Q: What is the target, and where does the binder sit?

A: It is a TseB-like domain-containing protein from Dellaglioa, possibly just one domain of it. The site is a helix and the strands beside it.

Q: Here is the target: MVTAEKEAVTIAKKYANLDKESEFYRYNRDATYFTVAGTTKANKKIYVIVAQKGGKVKVLTQANGKSKNDILTYIWDKKSPSKILNIGLGIYNDVPAWEVSYLNKKKELSYETIQFSDGKVLKSVENI

And the starting nanobody: EVQLAESGGGLVEPGGSLRLSCAASGRTFSIRGMGWGRQAPGKQRELVATINNDGRINYVDSVKGRFTISRDNAKNTVYLQMNSLKPEDTAVYYCNALVAIGPNSYETSWGQGTQVTVSS

Structure prediction before any mutation:
Amino acid sequence: MVTAEKEAVTIAKKYANLDKESEFYRYNRDATYFTVAGTTKANKKIYVIVAQKGGKVKVLTQANGKSKNDILTYIWDKKSPSKILNIGLGIYNDVPAWEVSYLNKKKELSYETIQFSDGKVLKSVENI
Amino acid sequence: EVQLAESGGGLVEPGGSLRLSCAASGRTFSIRGMGWGRQAPGKQRELVATINNDGRINYVDSVKGRFTISRDNAKNTVYLQMNSLKPEDTAVYYCNALVAIGPNSYETSWGQGTQVTVSS
Repeated sequence: MVTAEKEAVTIAKKYANLDKESEFYRYNRDATYFTVAGTTKANKKIYVIVAQKGGKVKVLTQANGKSKNDILTYIWDKKSPSKILNIGLGIYNDVPAWEVSYLNKKKELSYETIQFSDGKVLKSVENI
Repeated sequence: EVQLAESGGGLVEPGGSLRLSCAASGRTFSIRGMGWGRQAPGKQRELVATINNDGRINYVDSVKGRFTISRDNAKNTVYLQMNSLKPEDTAVYYCNALVAIGPNSYETSWGQGTQVTVSS
């Protein structure tokens, strides 16, 4: 965790113009991504998605899509979770997507994959 | 752990008003949002109004324009002003909190509930 975070921050500063990091996310489904949230020197708020395999980088402007708080609100309001285990940002079928792992009302492990750009639900699995 | 104490429920005529209060205690620094859910007889519990730490407010459509959620951060208290009450608003109303338990992990906490009955 700490080593992956340090490596992702280093990559983000070198290749994506990140100046100050603020949050770190892990996305681990079909592939693993590490995402650093932060700002550029010009104070632009970005997400930097780093693929574990190959180190490929995708940069998103935070204002162009849904925030973590948007996703939290959606899950809280619509899924009635007993617990939210993780929220991560990665790539799902070639598009940036948030993934939430959570326990539903019945405490069953569940996942929701939500498109970054517009909040469309791309995949929803309950009771794994 | 977070404890939630609701008050303000009761019996009211259609068109009337009630104000619910919910005070949080315990690990209140971990609260990331508070809100109100309700459970009518024979139905599942639903959230009806929420307010996040960043000030974002959401309502379910059936209460928009009639219910107002607000908070007093100094007292860790959330309020639900319920106006123009209808019989279909009859339910047990529960305070709800979204509580951080780690950097990217959360749990929900529910109060014991307060009965609201709207009848002629």

How should I read the results?

A: All structures and binding outcomes here come from computation, not experiment. Numbering is sequential along each chain, not an antibody scheme. Each mutant is compared with the parent sequence, the best design so far.

Q: What does T to A at position 108, in the binder's CDR3, do?

A: T108 hydrogen-bonds to the target's P81 backbone and pairs backbones with S82. The mutant is predicted to bind more tightly and becomes the parent sequence. Alanine loses the P81 bond but keeps the pairing and rests against S82, suggesting that a small side chain fits better.

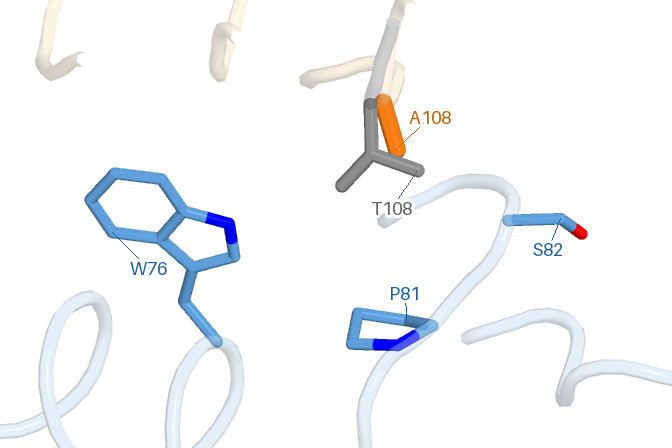
T to A at position 108 near target W76, P81 and S82, with the old side chain gray, the new orange and target residues blue. Throughout, dashed lines are the polar contacts of just the one model drawn; only those that persist from model to model count as bonds in the text.

Q: And Y to V at position 106?

A: Y106, also in CDR3, lies against target L72 and I84 and pairs backbones with I84. By the model, this mutant is less likely to bind. Valine keeps those contacts but may fill the hydrophobic patch less well.

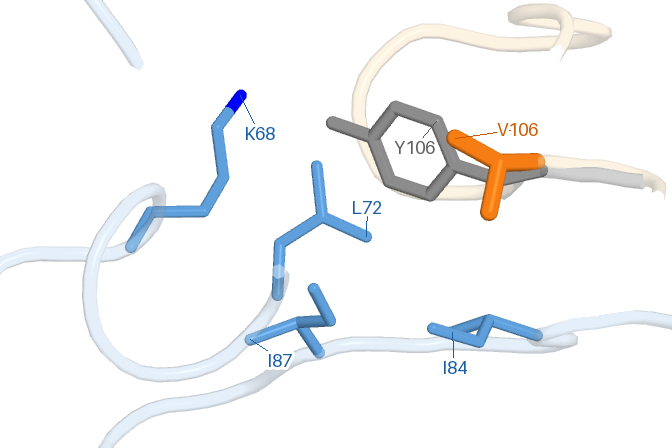
Y to V at position 106, with target K68, L72, I84 and I87.

Q: What about Y to L at position 106?

A: It replaces the same tyrosine on target L72 and I84, and predicted binding is far weaker. The contacts persist and do not explain so large a drop, but hydrophobicity alone seems insufficient.

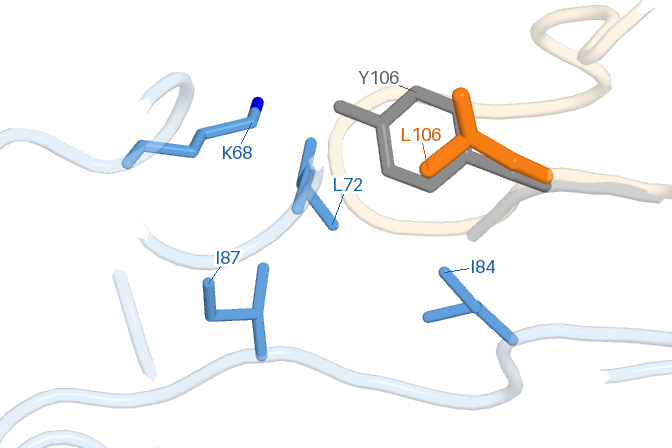
Y to L at position 106, with target K68, L72, I84 and I87.

Q: How do F to D at position 29 and E to Y at position 107 fare together?

A: F29, in CDR1, has no stable contact, and E107, in CDR3, only grazes target S82 and K83. The pair is predicted to bind more tightly, and both carry forward. Neither gains a contact, and binder I101 eases off target K83, so the cause is unclear and neither earns individual credit.

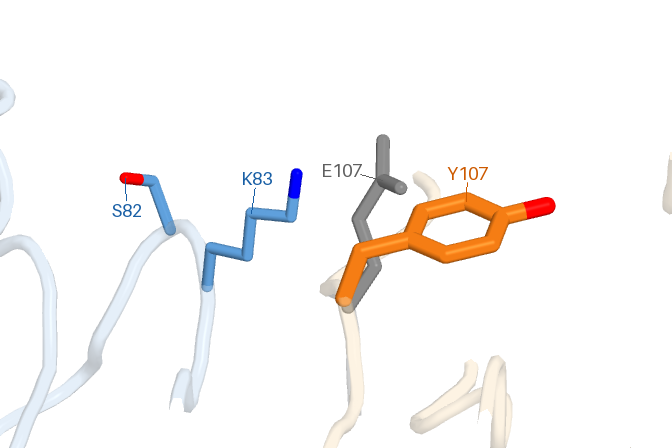
E to Y at position 107, with target S82 and K83.

Q: What of Y to Q at position 107 with A to S at position 108?

A: Y107 brushes target S82 and K83, while A108 sits on S82 and pairs with its backbone. The mutant is predicted to bind more weakly. Those contacts remain and binder I101 returns to target K83, which leaves the loss unexplained.

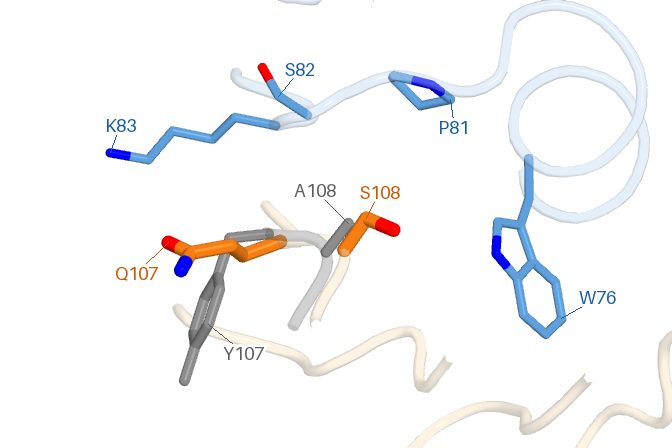
Y to Q at position 107 and A to S at position 108, with target W76, S82 and K83.

Q: What happens with G to F at position 33?

A: This CDR1 glycine scarcely reaches target W76. Predicted binding is about unchanged, so the parent sequence stays. The ring meets target L72, T73 and W76, but binder T50, N52 and N58 lose contacts with the helix, perhaps cancelling the gain.

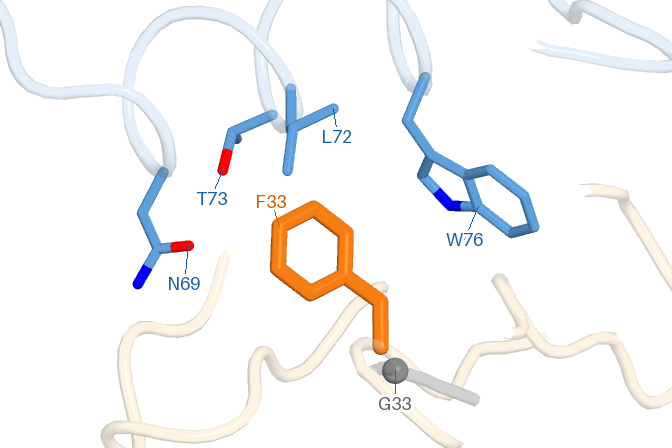
G to F at position 33, with target L72, T73 and W76.

Q: And N to Y at position 52?

A: N52, in CDR2, hydrogen-bonds to target T73 and touches W76. The model makes this mutant more likely to bind, and it becomes the parent sequence. Tyrosine lies across target T73, W76 and D77, hydrogen-bonding to D77 and the T73 backbone. A broad ring with a polar tip probably suits this mixed surface, although binder T50, N58 and N96 each lose a hydrogen bond.

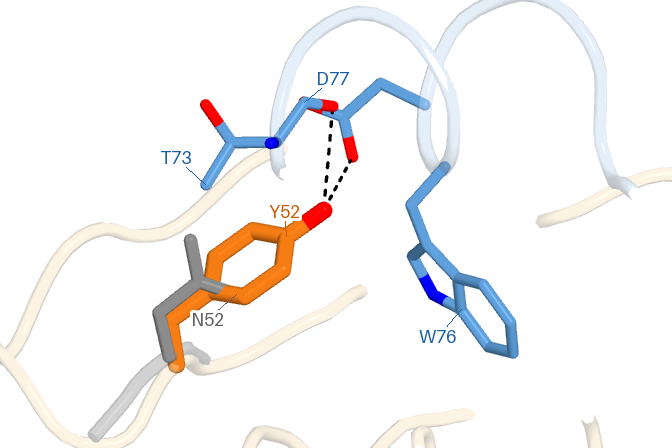
N to Y at position 52, with target T73, W76 and D77.

Q: How about Y to F at both positions 106 and 107?

A: Y106 covers target L72 and I84, while Y107 skims S82 and K83. Predicted binding is much weaker, and the model cannot place the binder reliably. One or both hydroxyls may matter, but the replacements cannot be separated.

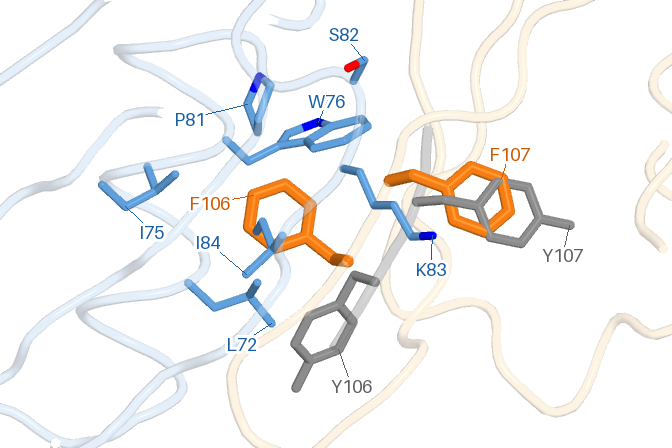
Y to F at positions 106 and 107, overlaid on the parent's pose, with target L72, S82, K83 and I84.

Q: What follows from R to N at position 32 with A to T at position 108?

A: R32, in CDR1, makes no lasting contact, and A108 now nestles against target W76 as well as S82. This mutant is far less likely to bind, by the model, and its placement is uncertain. Threonine may crowd that spot, though the other replacement could contribute.

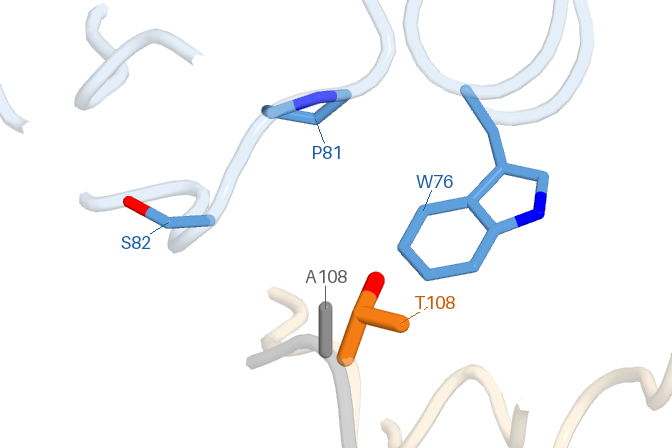
A to T at position 108, overlaid on the parent's pose, with target W76, P81 and S82.

Q: What does Y to L at position 52 do?

A: Y52 spans target T73, W76 and D77, with two hydrogen bonds. The mutant is predicted to bind more weakly. Leucine still touches T73 and W76 but loses D77 and both bonds, which new bonds from neighbouring residues apparently cannot offset.

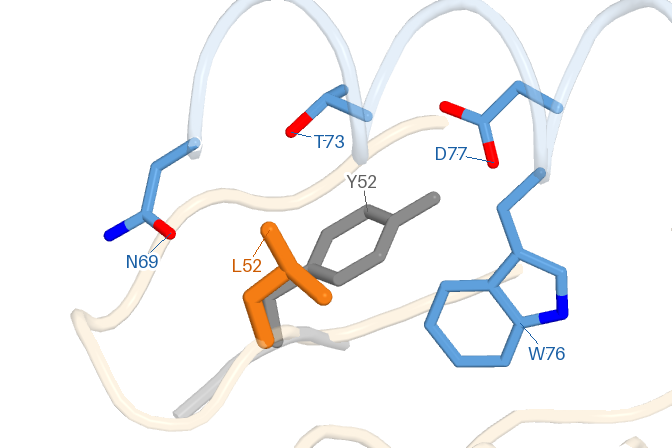
Y to L at position 52, with target T73, W76 and D77.

Q: And T to Y at position 50?

A: T50, in CDR2, rests on target W76. Much weaker binding is predicted. The tyrosine finds no stable contact, and binder Y52 loses target W76 and D77, so the ring is probably too bulky here.

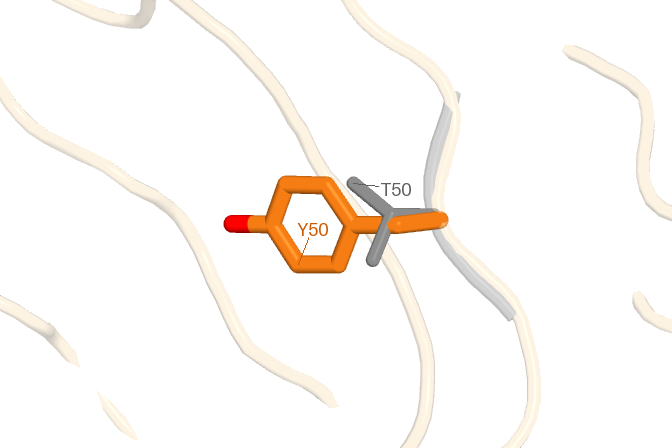
T to Y at position 50, with the parent overlaid on the new pose and no target residue close enough to draw.

Q: What about Y to W at position 106?

A: Y106 holds target L72 and I84. The mutant is predicted to bind far more weakly. Tryptophan keeps no consistent contact, and binder N104 loses its backbone pairing with target I87. The larger ring may not fit beside the strand.

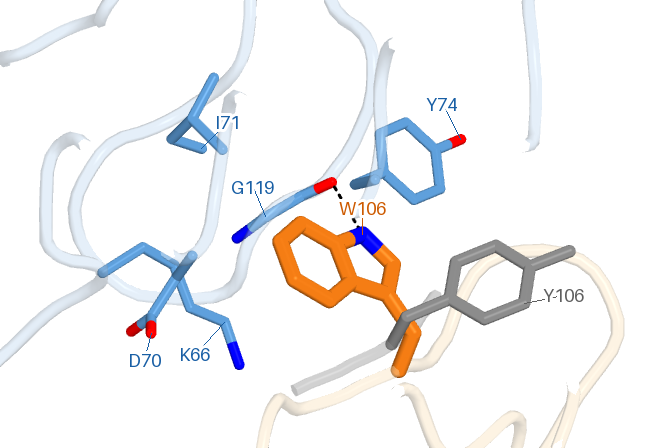
Y to W at position 106, with the parent overlaid on the new pose, near target D70, I71 and Y74.

Q: How does I to R at position 101 fare?

A: I101, in CDR3, only lightly touches target K83. By the model, binding is much less likely. The binder adopts another pose, where arginine forms a salt bridge with target E126. Repulsion from K83 might disfavor the original arrangement.

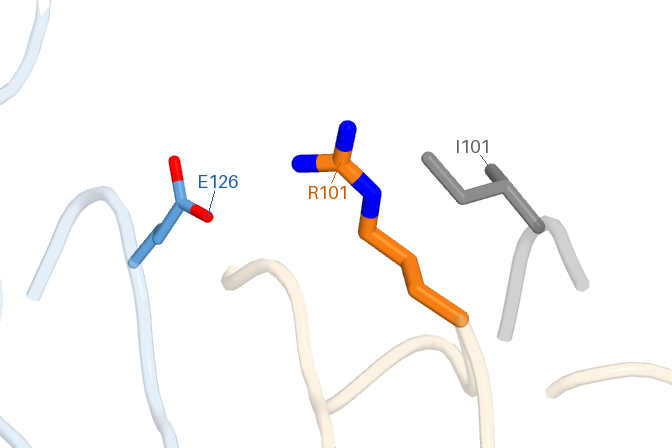
I to R at position 101, with the parent overlaid on the new pose, near target E126.

Q: And A to L at position 108?

A: A108 fits against target W76 and S82. Predicted binding becomes far weaker. Leucine keeps W76 but loses S82, backbone pairing included, and binder Y52 shifts along the helix. The extra bulk probably pries the strands apart.

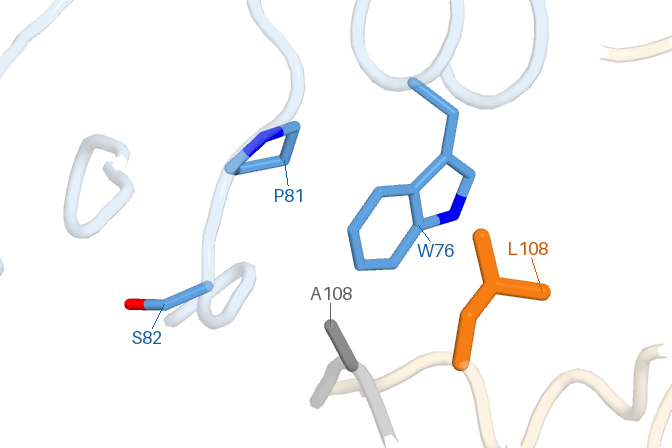
A to L at position 108, with target W76, P81 and S82.

Q: What of S to H at position 105?

A: S105, in CDR3, sits against target L85. The model finds this mutant far less likely to bind. The pose changes, with histidine touching target S124 and hydrogen-bonding to E126, perhaps because the ring fits poorly beside L85.

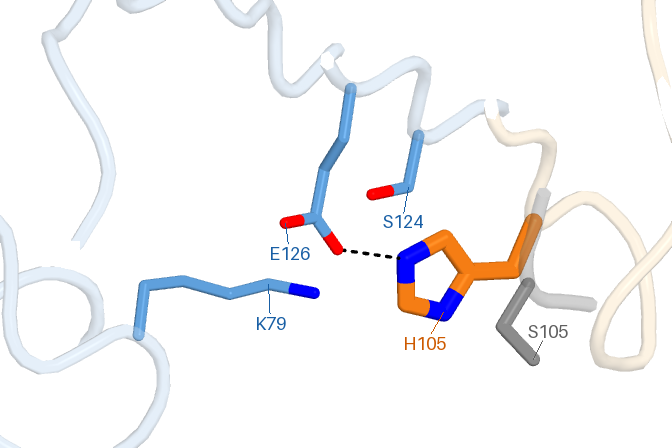
S to H at position 105, with the parent overlaid on the new pose, near target S124 and E126.

Q: What about T to V at position 50 with R to T at position 56?

A: T50 touches target W76. R56, also in CDR2, contacts target N69, hydrogen-bonds to T73 and forms a salt bridge with D70. The pair is predicted to bind more weakly. Valine keeps W76, threonine bonds only to N69, and binder Y52 slips from its place. The lost salt bridge is a plausible cause, but it is not isolated.

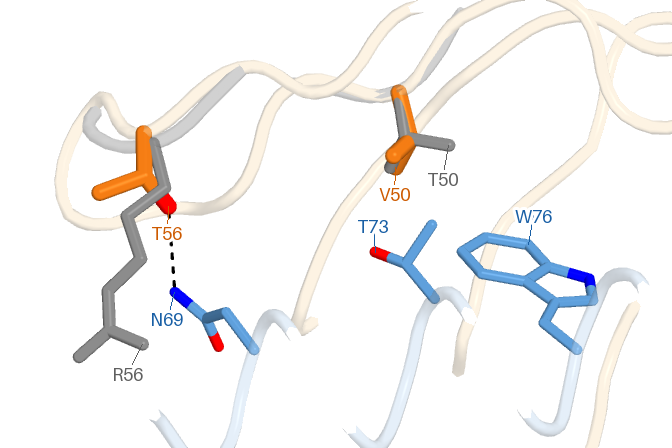
T to V at position 50 and R to T at position 56, with the parent overlaid on the new pose, near target N69, T73 and W76.

Q: Which design is best overall?

A: The one combining F to D at position 29, N to Y at position 52, E to Y at position 107 and T to A at position 108. It is predicted to bind far more tightly than the start, with a confidently modelled interface.

Its sequence is: EVQLAESGGGLVEPGGSLRLSCAASGRTDSIRGMGWGRQAPGKQRELVATIYNDGRINYVDSVKGRFTISRDNAKNTVYLQMNSLKPEDTAVYYCNALVAIGPNSYYASWGQGTQVTVSS

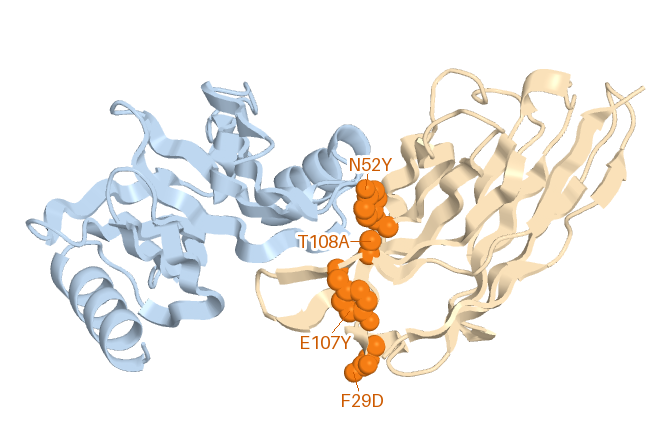
The final complex, with the target pale blue, the binder pale orange and side chains that differ from the start as orange spheres.

Q: What does this target want from a binder?

A: The predictions favor a CDR3 whose backbone pairs with target S82, I84 and I87 through binder positions 108, 106 and 104. They prefer tiny alanine at 108, tyrosine at 106 over target L72 and I84, and serine over histidine at 105.

On the helix, binder L47, T50, Y52, L98 and A108 surround target W76. The model favors a compact side chain at 50, tyrosine at 52 to combine packing with hydrogen bonds, and probably arginine at 56 opposite target D70. Binder D29 and Y107 are supported only as a pair.

The predictions argue against bulk at binder positions 50, 105 and 108, arginine at 101, and replacing Y106. New contacts seem to help little when they displace existing ones.